The binder covers a patch of the CRISPR-associated endoribonuclease Cas2, from Aquificota, that runs from an arginine-rich helix across neighbouring strands to the leucines at the end of the chain. The binder is a nanobody, and both chains are numbered sequentially, with no antibody numbering scheme. Every structure and outcome here comes from prediction, and none from experiment.

Target, possibly one domain of the protein: MKYVVAYDISETPVRVKVSRLLSRYGFRIQLSVFYLPDISEAEVDALYRNIKKLVNPRTDRVFFYPIQQVDIFEGYPFESPEVLLL

Starting nanobody: QVQLQESGGGLVQAGGSLRLSCAASGTIDEIINMGWYRQAPGKERELVAGITRLGVALYADSVKGRFTISRDNAKNTVYLQMNSLKPEDTAVYYCAVSALDDGGNDYTKYYWGQGTQVTVSS

Predicted complex (target, then binder):
């Protein structure tokens, strides 16, 4: 399955922990946006639960967007590899 | 600081294969993702493939099904197996790694190798 995860997390230490977790399964494509190109339903569920433990629901937002095989990059062409994906 | 050493480039005929290797040294605990970029003359550097610490891979559409990225975490080494090579694959191939900033900020540092030439003759 493919996901895009976007977050808005107030506290920097929490934000760093969330980005480390997301980096196990995917790649940063914008400052607070990760692309997860191949993740199972069980892995998404575990990732969601672990992130939920870290964030403050009053100040923080994290969204998991399941996406289809239509390439996410067709609407957002990459112009510089130093800014994109790794 | 992370230092990267590429190897395995060269000249090959169309339809042939090459395997690139890149060994990382230095502050290797900072590394999160590893991958390969390429740059042909007169073109921008483009992502070829990336791989996470857990082995999740991403490929450019132009190389899917022909290239395979893999990673040996014990050796801090990333590999690119390039099969069914085409003249369009001719480029300097750069090993790249991403690392989290050790200053506690939420951004990614990138480290680059020197590049290795791959030339595919028709």
């Amino acid at each position: 399955m493919k996901y895009v995860v976007a977050y808005d997390i107030s506290e920097t230490p929490v934000r760093v922990k969330v980005s480390r977790l997301l980096s196990r399964y995917g790649f940063r494509i914008q400052l607070s946006v990760f692309y997860l190109p191949d993740i199972s339903e069980a892995e998404v569920d575990a990732l969601y639960r672990n992130i939920k433990k870290l964030v403050n629901p009053r100040t923080d937002r994290v969204f998991f967007y399941p996406i289809q095989q239509v390439d996410i990059f067709e609407g957002y062409p990459f112009e510089s590899p130093e800014v994109l994906l790794l | 600081q992370v230092q990267l050493q590429e190897s395995g480039g060269g000249l090959v005929q169309a339809g042939g294969s090459l395997r690139l290797s890149c060994a990382a040294s230095g502050t290797i605990d900072e590394i999160i993702n590893m991958g390969w970029y390429r740059q042909a003359p007169g073109k921008e550097r483009e992502l070829v493939a990336g791989i996470t610490r857990l082995g999740v891979a991403l490929y450019a559409d132009s190389v899917k099904g022909r290239f395979t990225i893999s990673r040996d975490n014990a050796k801090n080494t990333v590999y690119l197996q390039m099969n069914s090579l085409k003249p369009e694959d001719t480029a300097v191939y750069y090993c790249a790694v991403s690392a989290l900033d050790d200053g506690g900020n939420d951004y990614t540092k990138y480290y680059w190798g020197q590049g290795t030439q791959v030339t595919v003759s028709s």

Each round makes one or more replacements in the reference, the best design so far, and is judged against it. Replacements are always in the nanobody, and Cas2 residues are marked as the target's.

Q: A57 in CDR2 only grazes target P37. How does A57V look for predicted binding?

A: Unremarkable, with binding about unchanged. The valine brushes target F27 as well as P37, probably too lightly to matter. The starting design remains the reference.

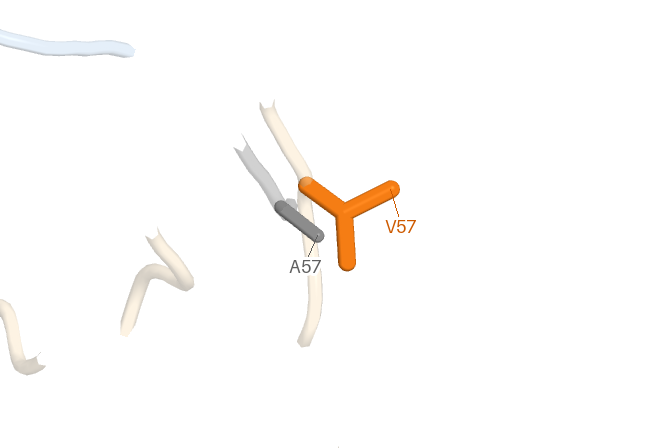
A57V, with no target residue near enough to draw; close-ups show old side chains in gray, new ones in orange and target residues in blue. In every panel, a dashed line is a polar contact in that particular model; the text goes by what most predictions agree on, which may be fewer bonds.

Q: N33 in CDR1 hydrogen-bonds to the backbone of target G26 and touches F27 and L86, while A57 grazes target P37. In CDR3, S98 bonds to target L86, and D106 bonds to target Y7 and S19 and forms salt bridges with R15 and R28. Does N33F+A57V+S98M+D106W improve predicted binding, or is it a liability?

A: It's a severe liability. The variant cannot be placed reliably, so its contacts are unknown. Trading an aspartate between two arginines for a bulky tryptophan is a plausible cause, though the other replacements may contribute.

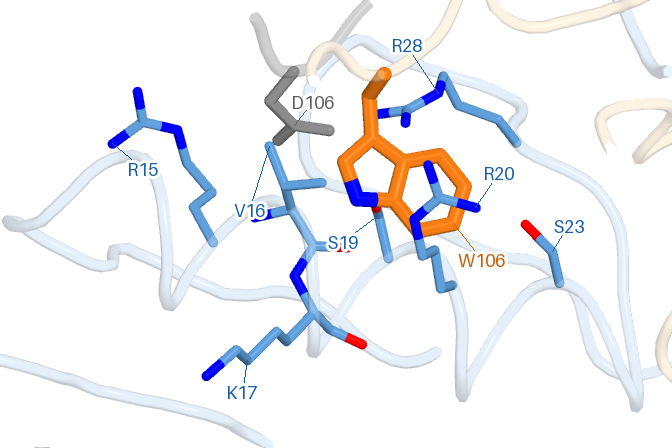
D106W, laid onto the earlier design's pose, near target R15, S19 and R28.

Q: L100 in CDR3 rests against target R20. I need a binder predicted to be at least as good as the reference. Does the L100V variant clear that bar?

A: Yes, and surpasses it. The shorter valine still meets target R20, while D106 loses its bond to target S19 and Y110 leaves target L86. These contacts don't explain the gain. L100V is carried into the new reference.

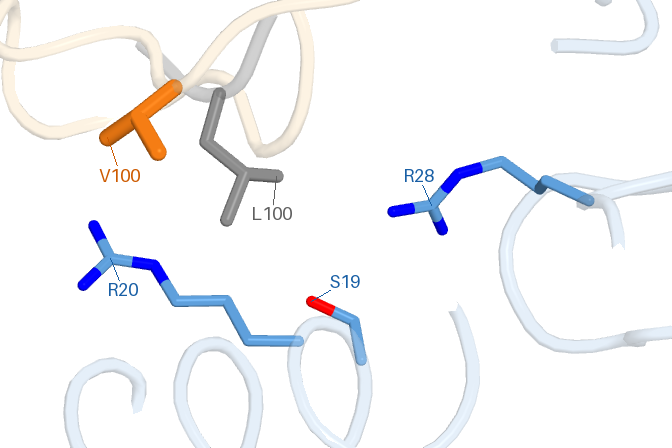
L100V beside target S19, R20 and R28.

Q: V56 in CDR2 lies against target Y25 and P37, and Y107 in CDR3 against target V16. Is V56H+Y107Q predicted to bind more strongly or more weakly than the reference?

A: More weakly. The histidine keeps target Y25 and hydrogen-bonds to E43 and the backbone of R24 and D38, but gives up P37. Q107 finds no lasting partner, and S98 no longer nestles against target L86. The new polar bonds may not repay the lost nonpolar contact, and the reference stays.

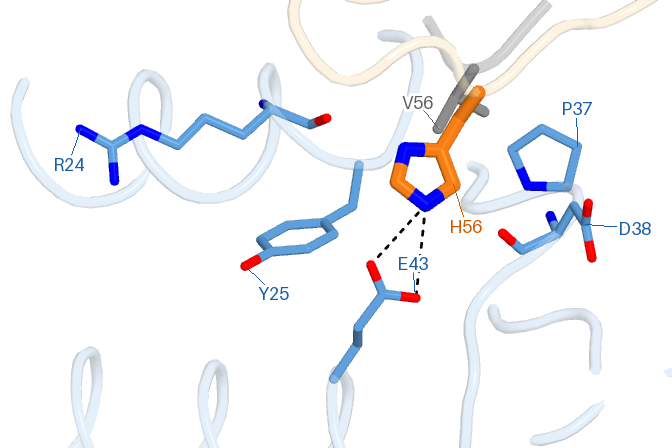
V56H among target R24, Y25, P37, D38 and E43.

Q: I32 in CDR1 skims target S23, and N33 bonds to target G26 while touching F27 and L86. V100 meets target R20, and Y107 meets target V16. How does I32L+N33F+V100I+Y107V look for predicted binding?

A: Poor; binding deteriorates. The nanobody repositions, with L32 against target S23, I100 against target V16 and R20, and D29 and E30 forming salt bridges to that arginine. But F33 keeps only target F27, V107 has no steady partner, and contacts with target Y35 and L86 drop away. A phenylalanine side chain cannot hydrogen-bond as the asparagine does, which may be part of the cost.

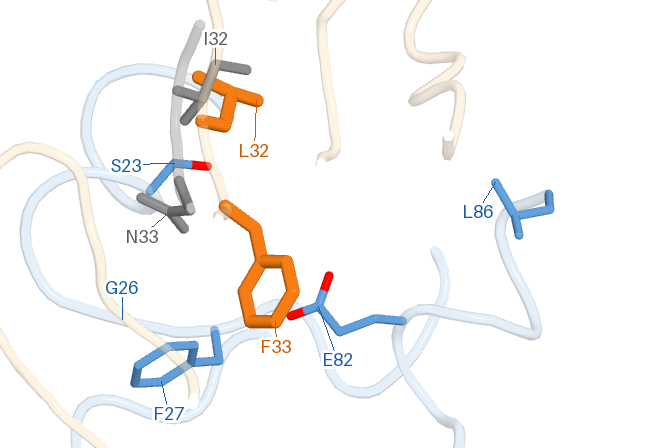
N33F and I32L near target S23, G26, F27 and L86.

Q: N33 bonds to target G26, and its neighbour M34 just reaches target L86. In CDR3, T108 bonds to target R28, and Y110 touches target L84 and bonds to its backbone. Does N33T+M34V+T108Q+Y110W improve predicted binding, or is it a liability?

A: It's a major liability. T33 retains only target F27, and V34 makes no lasting contact. Q108 bonds to target S23 instead, and W110 moves to target P81. Losing the bonds to target G26, R28 and L84 together probably hurts, but no single replacement can be blamed.

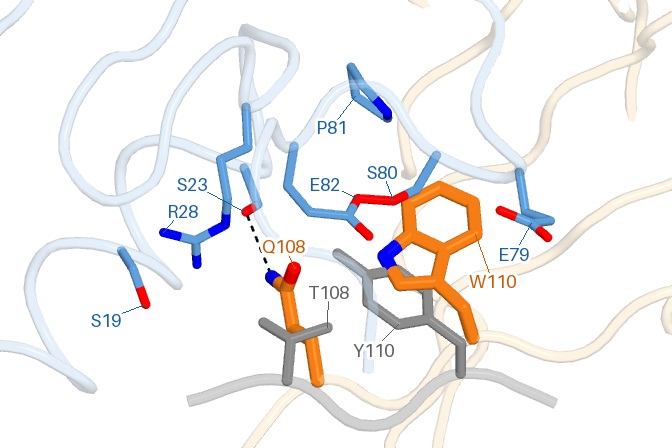
Y110W and T108Q near target S23, R28 and P81.

Q: In CDR2, A57 brushes target F27 and P37, and L58 sits against target F27, Y35 and L85. Does A57P+L58I clear the bar of at least matching the reference in predicted binding?

A: No, it falls far short. P57 grazes only target P37, and I58 loses target L85. Nearby, T52 and V56 loosen from target R24 and Y25, respectively. A rigid proline next to an earlier-branching side chain may distort this stretch of CDR2.

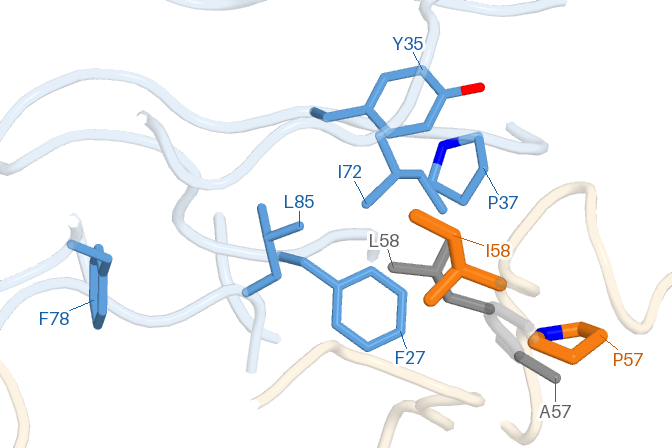
L58I and A57P near target F27, Y35, P37 and L85.

Q: I32 skims target S23, and Y107 leans on target V16. Is I32M+Y107E a stronger or weaker predicted binder than the reference?

A: Neither, about on par with it. The longer methionine reaches target R20 and S23, E30 gains a salt bridge to target R20, and Y110 bonds to target R28. E107 has no regular partner, and V56 leaves target Y25. Gains and losses may cancel, and the reference is unchanged.

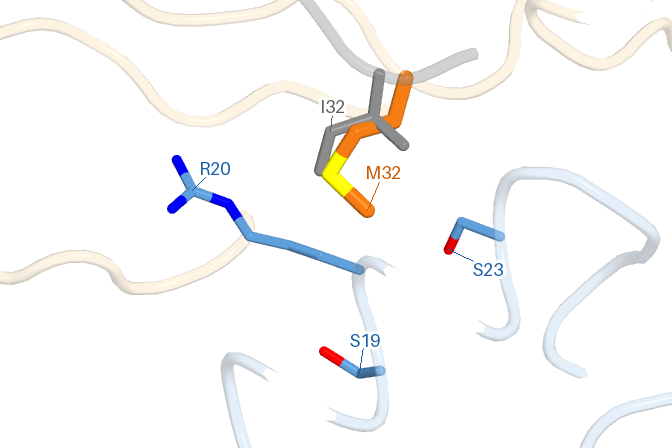
I32M beside target S19, R20 and S23.

Q: In CDR2, G50 lightly touches target F27 and L86, L54 lies on target R24 and Y25, and L58 on target F27, Y35 and L85. Y107 meets target V16. How does G50M+L54D+L58M+Y107E look for predicted binding?

A: Poor; binding weakens. M50 presses against target F27, L85 and L86, D54 forms a salt bridge with target R24, M58 keeps the leucine's partners, and E107 has none. Yet the nanobody moves, and T52 loses its bond to the backbone of target R24. Added bulk at position 50 may push CDR2 out of place.

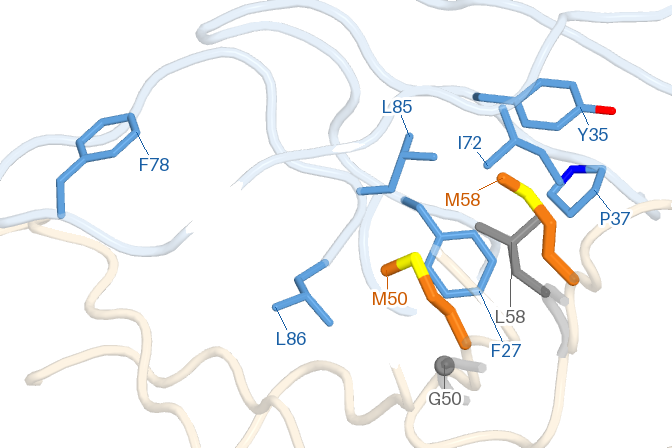
L58M and G50M near target F27, Y35, L85 and L86.

Q: N33 bonds to the backbone of target G26, and L54 covers target R24 and Y25. S98 and Y110 bond to the backbone of target L86 and L84, respectively. Does N33Q+L54G+S98T+Y110D improve predicted binding, or is it a liability?

A: It improves binding. The nanobody settles differently, with Q33 lying against target F27 and R28 and bonding to the backbone of R28. G54 makes a backbone-to-backbone bond with target R24, and E30 pairs with target R20. T98 has no steady contact, and D110 merely brushes target Y76. Glutamine's reach and glycine's flexibility may allow a fit that repays the weaker hold on the target's tail, though neither is tested alone. All four replacements enter the reference.

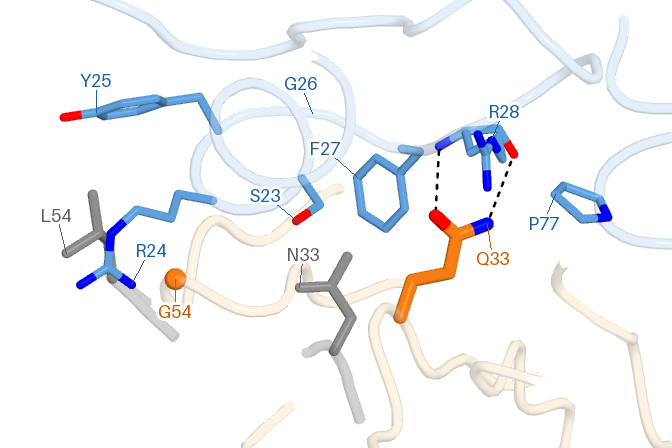
N33Q and L54G near target R24, G26, F27 and R28.

Q: In CDR3, T98 has no lasting partner, and G103 grazes target V16. I need predicted binding at least as good as the reference's. Does T98Q+G103P deliver?

A: No, it falls short. Q98 only skims target R28 and F78, and P103 makes no steady contact. As the nanobody moves, Q33 loosens from target R28 and D106 loses a bond to target S19. Proline may deny the loop a shape that glycine allows.

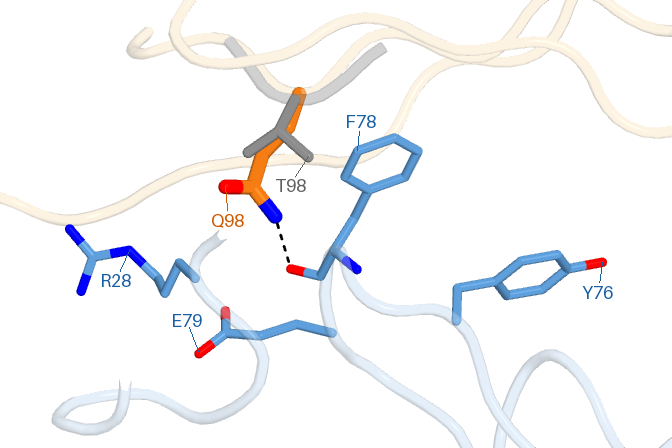
T98Q near target R28, Y76, F78 and E79.

Q: R53 in CDR2 hydrogen-bonds to target R20 and S23, and lies against the like-charged R24. In CDR3, V97 has no steady partner, G104 grazes target T12 and V16, and D110 grazes target Y76. Is R53W+V97M+G104L+D110M a stronger or weaker predicted binder than the reference?

A: Weaker. W53 spreads over target R20, S23 and R24 and still bonds to R20, but the S23 bonds vanish. M110 finds target L84, while M97 and L104 find nothing lasting. In the altered fit, Q33 swaps target R28 for G26. The lost bonds may outweigh relief from charge repulsion.

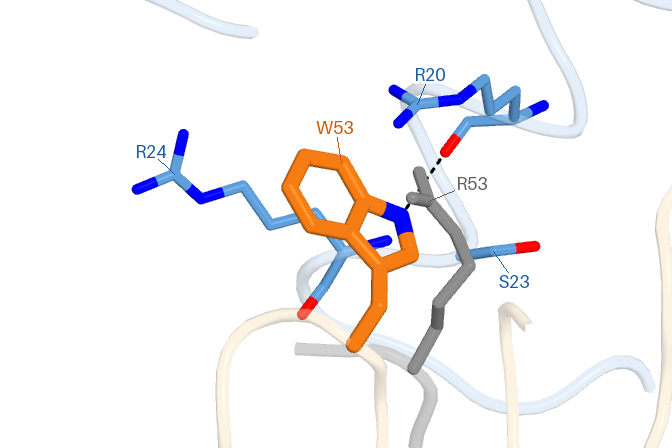
R53W beside target R20, S23 and R24.

Q: E30 in CDR1 forms a salt bridge with target R20. T52 bonds to the backbone of target R24 and touches Y25, G26 and F27. N105 skims target T12, R15 and V16, and D110 skims target Y76. How does E30D+T52A+N105D+D110Y look for predicted binding?

A: Very poor; binding deteriorates sharply. D30 keeps the salt bridge, Y110 reaches target L85 and L86, and D105 has no steady partner. A52 loses both the bond to target R24 and the contact with Y25. The missing threonine hydroxyl is a likely culprit, though unproven.

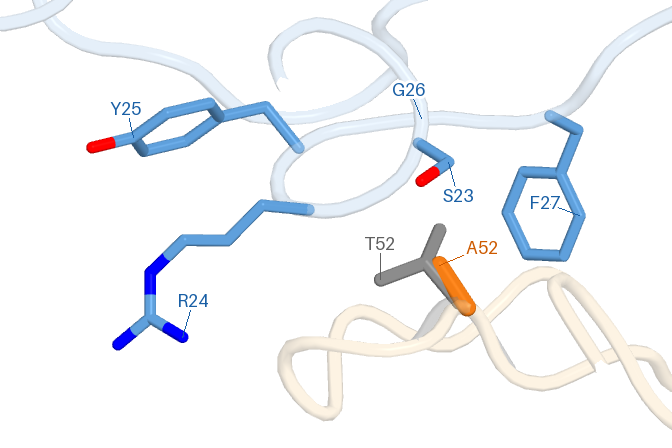
T52A near target R24, Y25, G26 and F27.

Q: R53 bonds to target R20 and S23. G55, T108 and D110 lightly touch target R24, R28 and Y76, respectively. Does R53S+G55N+T108I+D110P improve predicted binding, or is it a liability?

A: It's a serious liability. S53 only brushes target S23 and R24, and the other three have no lasting contacts. The nanobody shifts, and Q33 again trades target R28 for G26. Losing the hydrogen bonds at position 53 with little in return may account for some of the drop.

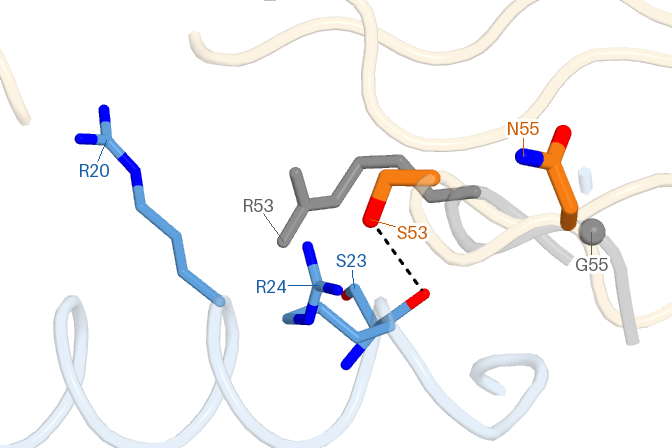
R53S and G55N near target R20, S23 and R24.

Q: I32 now rests on target R28, while R53 bonds to target R20 and S23 close to the positive R24. I need a predicted binder at least as good as the reference. Does I32E+R53T clear that bar?

A: Yes, and surpasses it. E32 forms a salt bridge with target R28. T53 bonds to the backbone of target S23 and R24, and the nanobody adjusts, bringing D106 against target Y7 while L58 leaves target Y35. The pair likely helps by adding attraction and removing repulsion while keeping CDR2 bonded to the helix. Both replacements are carried forward.

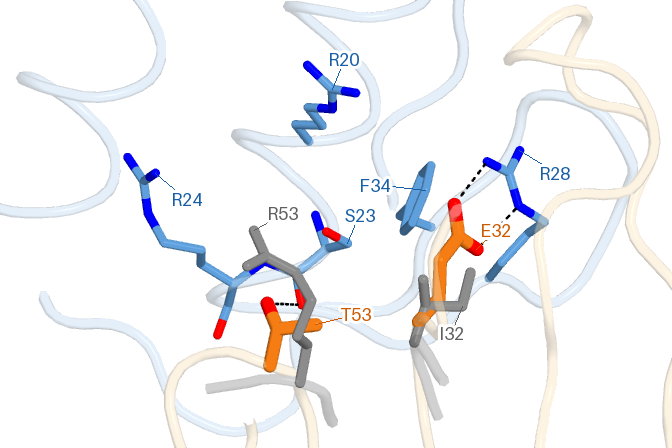
R53T and I32E near target S23, R24 and R28.

Q: G50 grazes target F27, and L58 rests on it. T52 bonds to target R24 and touches Y25, G26 and F27, while G104 skims target T12, R15 and V16. Is G50V+T52L+L58V+G104M a stronger or weaker predicted binder than the reference?

A: Far weaker. No dependable placement emerges, so there are no new contacts to read. Leucine lacks threonine's hydroxyl, and enlarging two glycines may crowd the interface, but these effects cannot be separated.

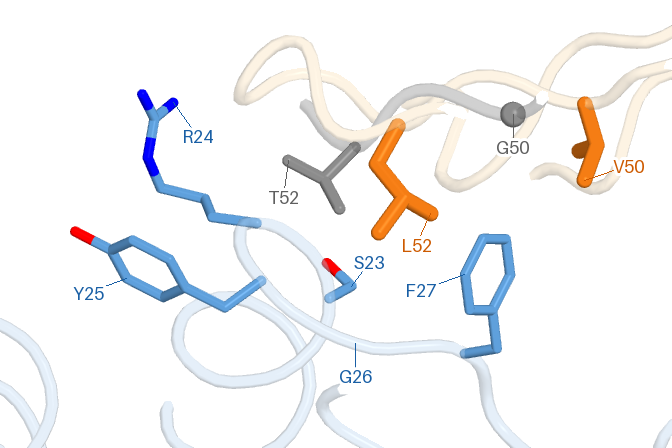
T52L and G50V near target R24, Y25, G26 and F27.

The best design overall carries I32E+N33Q+R53T+L54G+S98T+L100V+Y110D. It is predicted to bind far better than the start, with a confidently modelled interface.

Final nanobody: QVQLQESGGGLVQAGGSLRLSCAASGTIDEIEQMGWYRQAPGKERELVAGITTGGVALYADSVKGRFTISRDNAKNTVYLQMNSLKPEDTAVYYCAVTAVDDGGNDYTKDYWGQGTQVTVSS

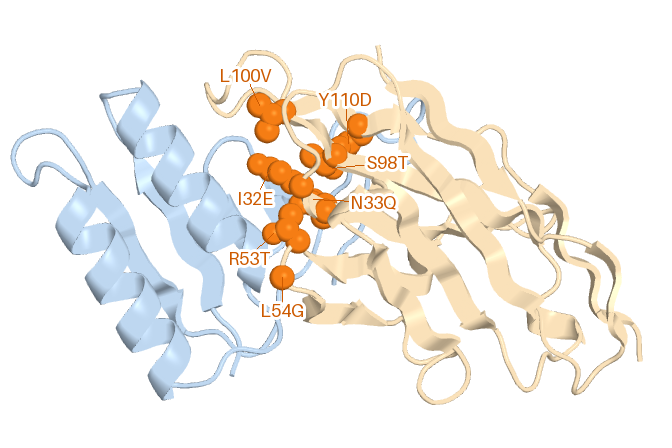
The final complex, with the target in pale blue, the binder in pale orange and side chains that differ from the start as orange spheres.

Since most replacements come in groups, the lessons about single positions are inferences. The predictions favor acidic side chains facing the target's arginines: nanobody E30 at target R20, and nanobody E32 and D106 at target R28, with D106 also bonding to target Y7 and S32. They also favor hydrogen bonds to the target's backbone, from a compact T52, T53 and G54 in CDR2 to target S23 and R24, and from nanobody Q33 to target R28. Modest nonpolar residues complete the interface, with nanobody V56 on target Y25 and P37, nanobody L58 on target F27, and framework L47 on target L85. Valine is favored over leucine at nanobody position 100, for reasons the contacts leave unclear, and a hold on target L86 appears dispensable.

The predictions argue against designs that remove the hydroxyl at nanobody position 52, replace D106 with a bulky ring, enlarge G50 or G104, or bring proline into CDR2 or CDR3. On this surface, they favor matched charges and well-placed backbone bonds over added bulk.